Changing a Nanobody Against an Imm33 Domain Protein

Our target was the immunity protein Imm33 domain-containing protein from Actinomycetes.

Target sequence: MEFIPNAGACLATLNVINRTGVVRWMVRVPSQMPADNGWQIMSHLDTTEYLNDLANWQIVDFNDLCAIEPALIGIWDMPVGSDLQIVRDDRIRIFDTPTGREIPVEAWYVPPDKRA

Starting nanobody, numbered sequentially along the chain: QVQLVESGGGLVQPGGSLRLSCVASGFTFGDDARSYMGWFRQAPGKEREGLSRIHLVIKNLTSYSDSVKGRFTISRDNAKNTVYLQMNSLKPEDTAVYYCARIVASQYSVDVEYYWGQGTQVTVSS

Every structure and outcome here came from prediction, and none from measurement.

We began with D32A+R53Y+V110N, taking the starting nanobody as the reference. Its Asp32 grazed target Thr48, its Arg53 formed a salt bridge with target Asp96 and lay against Pro98, and its Val110 rested on target Phe95. The predicted affinity of this mutant trailed far behind that of the reference. The new Tyr53 met target Pro98 and Thr99, while Asn110 kept target Phe95 and hydrogen-bonded to the Gly100 backbone. Binder Arg34 gained contacts but approached the like-charged target Arg24. That repulsion and the lost salt bridge were both plausible costs.

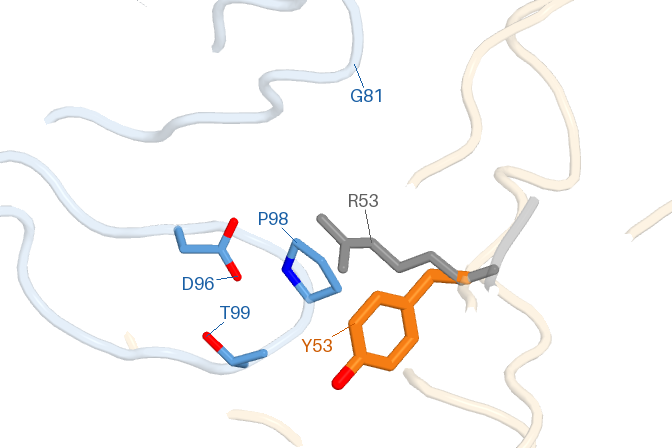
R53Y beside target Gly81, Asp96, Pro98 and Thr99, with the old side chain gray, the new one orange and target residues blue. Here and below, any dashes link polar atoms that lie close in one sampled model; the text follows the consensus of the predictions, so the two can differ.

Next, R34L+V110N replaced an arginine that brushed target Gln85 and, again, the valine on target Phe95. For this pair, predicted binding was lower. Binder Leu34 made only glancing contacts, and Asn110 lay against target Phe95 and Gly100. A polar amide may have suited that aromatic ring less than valine did, although neither mutant isolated it.

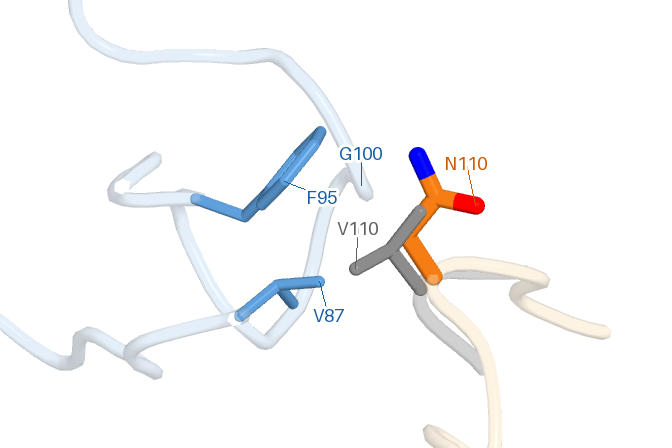
V110N beside target Val87, Phe95 and Gly100.

S109T added a methyl group to a CDR3 serine that skimmed target Arg24 and Gln85. Binding-wise, the mutant was predicted to be improved, and it became the reference. The threonine only grazed target Arg24, so the contacts did not explain the gain.

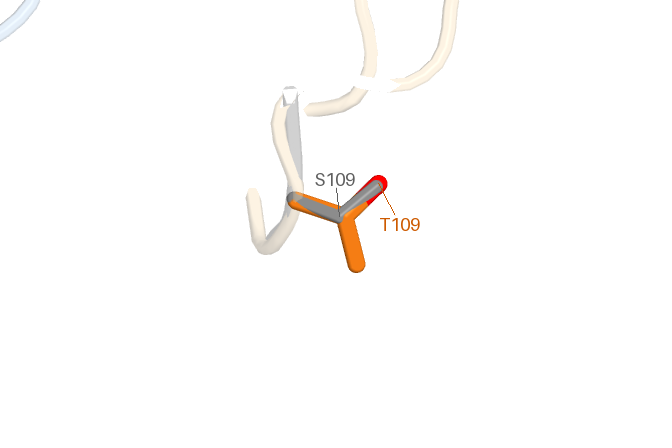
S109T, with no target residue near enough to draw.

A33D+H55R changed two residues that had started out against target Trp25, the alanine also touching target Thr48 and making a backbone hydrogen bond to it. The computed affinity fell far short of the reference's. The mutant could not be placed reliably on the target. Perhaps two charged groups were too costly to bury beside the tryptophan.

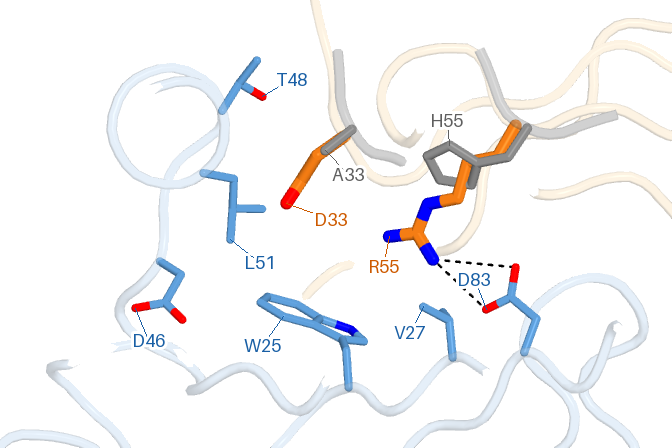
A33D+H55R among target residues including Trp25, Thr48 and Asp83.

T109Y+V112L enlarged two CDR3 residues, a threonine just reaching target Arg24 and a valine seated on target Pro98 and Thr99. For these changes, expected binding was much lower. No dependable complex emerged, so crowding by either side chain was only a guess.

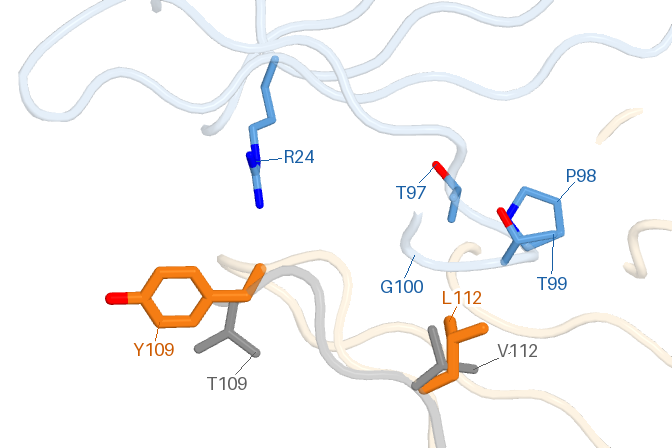
T109Y+V112L near target Arg24, Pro98 and Thr99.

Then came Y36I+R53I+V110L. Binder Tyr36 had hydrogen-bonded to target Asp83 and leaned on Thr97 and Pro98, binder Arg53 had paired with target Asp96, and binder Val110 had covered target Phe95. In modelled binding, this mutant was severely impaired. Its position on the target was uncertain. Isoleucine could supply neither polar interaction with the aspartates, a possible reason, though the three changes could not be separated.

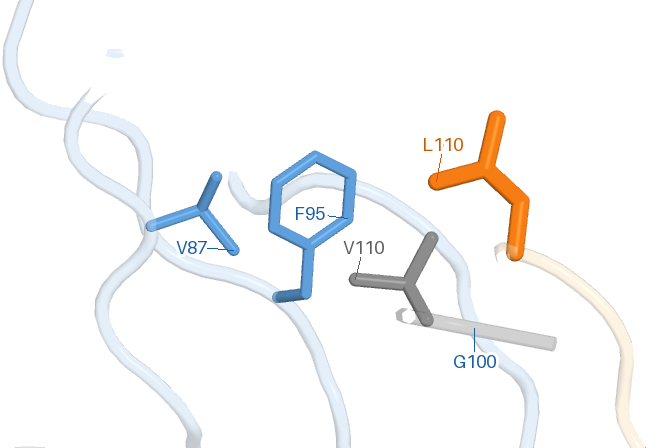
V110L, with the mutant laid onto the earlier design's pose, near target Val87, Phe95 and Gly100.

In R34H+S106D+Y114V, the arginine had no consistent partner, the serine brushed target Arg24 and Gln85, and the tyrosine skimmed target Pro98. The predicted affinity exceeded that of the reference, and all three changes were carried forward. Binder His34 nestled against target Trp25, Gln85 and Thr97, hydrogen-bonding to the glutamine, while the other two new residues made no lasting contact. Binder Ile58 gained target Val27 and Met42. This added packing may have outweighed losing both the salt bridge to target Asp96 and binder Ala33's hold on target Thr48.

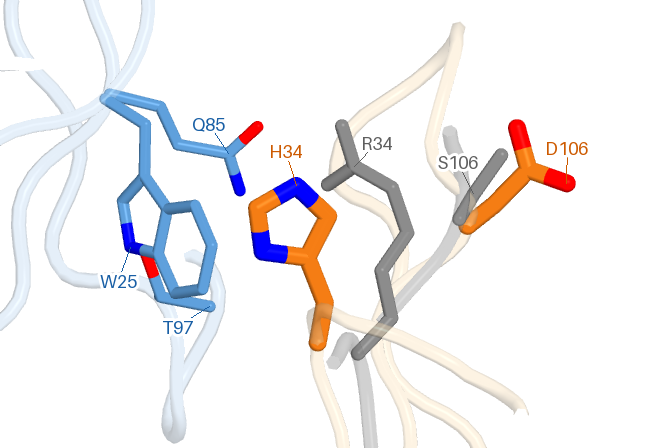
R34H and S106D with target Trp25, Gln85 and Thr97.

H34R+L61A removed that histidine from target Trp25, Gln85 and Thr97, and shortened a CDR2 leucine lying across target Val27, Val29, Gly81 and Asp83. For this mutant, computed binding was lower. The restored arginine kept the hydrogen bond to target Gln85 but sat near positive Arg24, and the alanine scarcely reached the two valines. Lost hydrophobic packing seemed a likely cost.

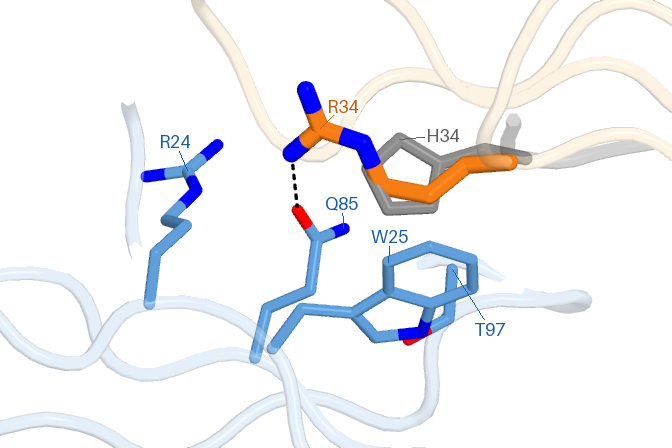
H34R beside target Arg24, Trp25, Gln85 and Thr97.

What about L61A alone, trimming the same leucine on the same patch? Binding-wise, the mutant was predicted to be greatly impaired. Again the alanine hardly reached target Val27 and Val29, and new backbone hydrogen bonds to target Thr48 did not compensate. This pointed to the leucine as a hydrophobic anchor. It also suggested that binder Arg34 had, if anything, softened the previous loss.

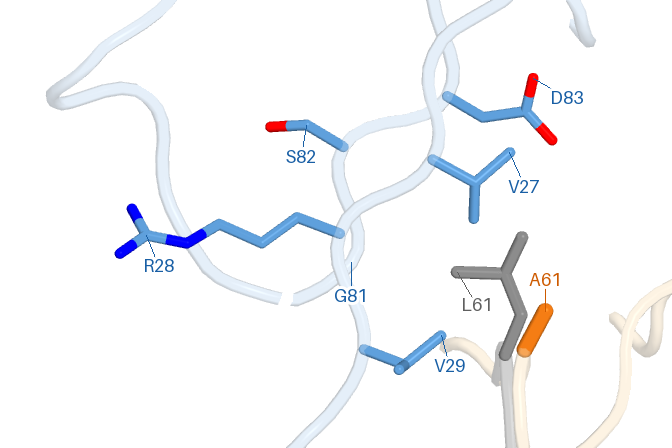
L61A among target residues including Val27, Val29, Gly81 and Asp83.

A33Y+H34I+Y108E changed the alanine on target Trp25, the histidine bonded to target Gln85, and a tyrosine grazing target Arg24. The expected affinity lagged far behind the reference's. Binder Tyr33 reached target Trp25, Leu51 and Thr48, but binder Ile34 had no stable partner, and the glutamate formed no salt bridge. Losing the histidine's contacts may have mattered more than anything the new ring added.

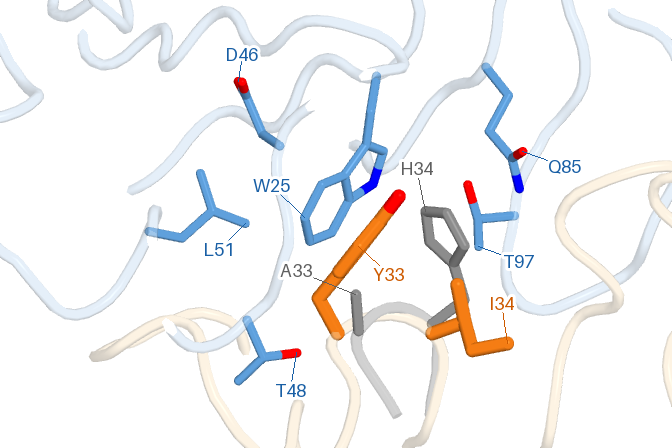
A33Y and H34I near target Trp25, Thr48, Leu51, Gln85 and Thr97.

H34Q+Y108A+V110G replaced the same histidine and tyrosine, along with the valine on target Phe95. Here, predicted binding was far lower. The glutamine made no sustained contact, the alanine brushed target Arg24, and the glycine left target Phe95. Binder Val112 also lost target Pro98. Probably too much packing disappeared at once, and glycine may have loosened the loop.

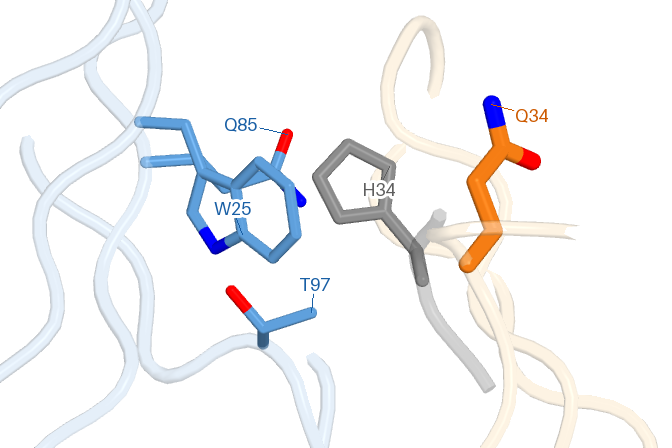
H34Q beside target Trp25, Gln85 and Thr97.

A105L enlarged a CDR3 alanine tucked against target Thr97. As for binding, the modelled mutant was badly weakened. It had no trustworthy placement to inspect, but this single change suggested there was little room for a leucine.

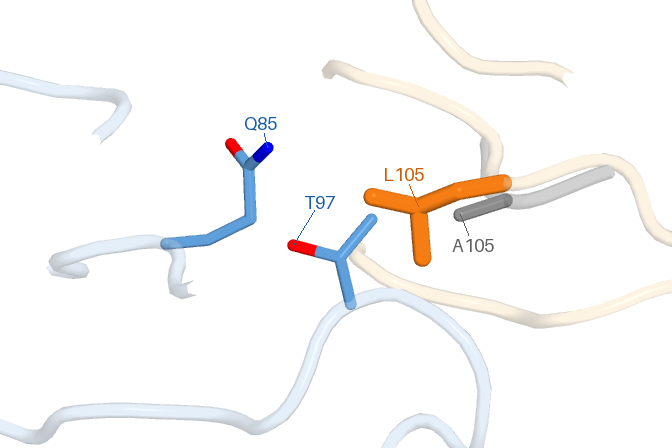
A105L beside target Gln85 and Thr97.

A33W put a tryptophan in place of the CDR1 alanine resting on target Trp25. The affinity predicted for it was far below the reference's. The new residue reached target Met42, Thr48 and Leu51, but neighbouring binder His34 lost target Gln85 and Thr97. Bulk here seemed to buy contacts by displacing the loop.

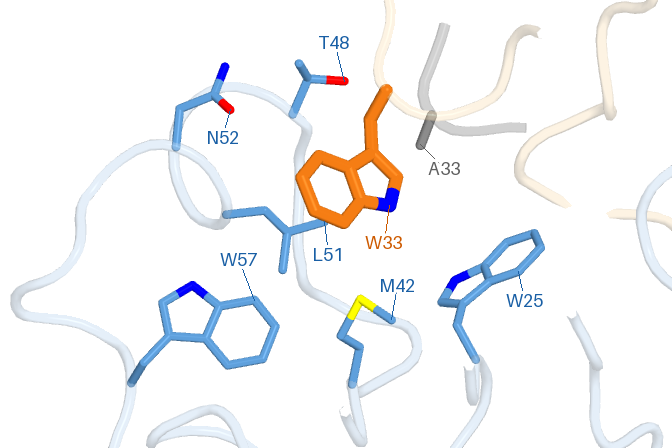
A33W among target residues including Trp25, Met42, Thr48 and Leu51.

Q107E+V110P changed a glutamine with a backbone hydrogen bond to target Arg24, and the valine against target Phe95. For this pair, computed binding was higher, making it the reference. The glutamate kept that bond, and the proline touched both target Val87 and Phe95. In CDR1, Gly30 and Ala33 gained backbone hydrogen bonds to target Thr48, the alanine left target Trp25, and His34 traded target Gln85 for Met42. Proline may have stiffened CDR3 while extending its nonpolar contact, and glutamate may have complemented the arginine's charge, but neither was tried alone.

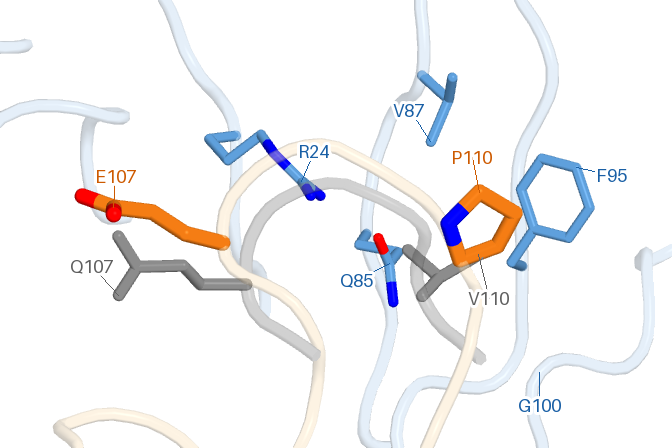
Q107E+V110P near target Arg24, Gln85, Val87, Phe95 and Gly100.

D32H+V104L+V114Y replaced an aspartate skimming target Thr48 and two valines without regular target partners. The predicted affinity roughly equalled that of the reference, which stayed in place. The histidine grazed target Thr48, the tyrosine brushed target Pro98, and the leucine found no partner. Although binder Ala105 lost a contact with target Trp25, the changed positions seemed too peripheral to matter much.

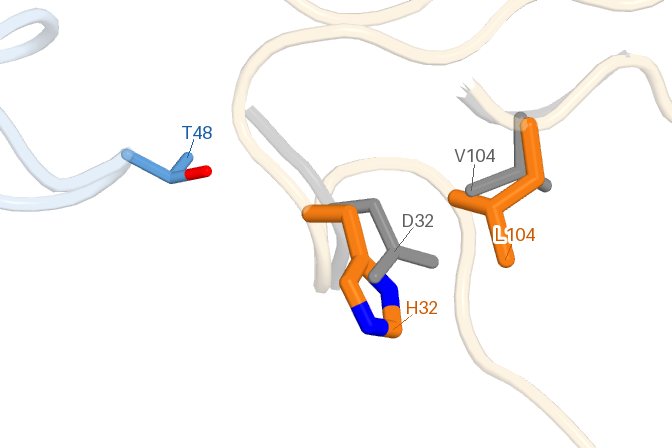
D32H and V104L with target Thr48.

The best design overall therefore carried R34H+S106D+Q107E+S109T+V110P+Y114V. It was predicted to bind far better than the start, with a confidently modelled interface.

Final sequence: QVQLVESGGGLVQPGGSLRLSCVASGFTFGDDAHSYMGWFRQAPGKEREGLSRIHLVIKNLTSYSDSVKGRFTISRDNAKNTVYLQMNSLKPEDTAVYYCARIVADEYTPDVEVYWGQGTQVTVSS

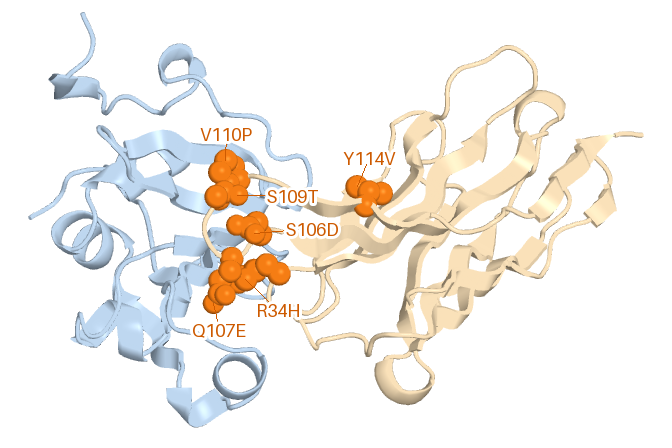
The whole final complex, with the target pale blue, the binder pale orange and side chains that differ from the start as orange spheres.

So what did this target want? The predictions favored nonpolar cover from binder Leu61 on target Val27 and Val29, from binder Pro110 on target Val87 and Phe95, and from binder Val112 on target Pro98 and Thr99, with the clearest evidence for the leucine. The favored design also placed His34 against target Trp25 and Met42, kept Tyr36 hydrogen-bonded to target Asp83 and Arg53 on target Pro98, and made backbone hydrogen bonds to target Thr48 and Arg24.

The predictions preferred small side chains at binder positions 33 and 105. They argued against adding bulk there or trimming binder Leu61 and, less directly, against asparagine or glycine at binder position 110. Extra contacts were no guarantee of better predicted binding, especially when a neighbour lost its own.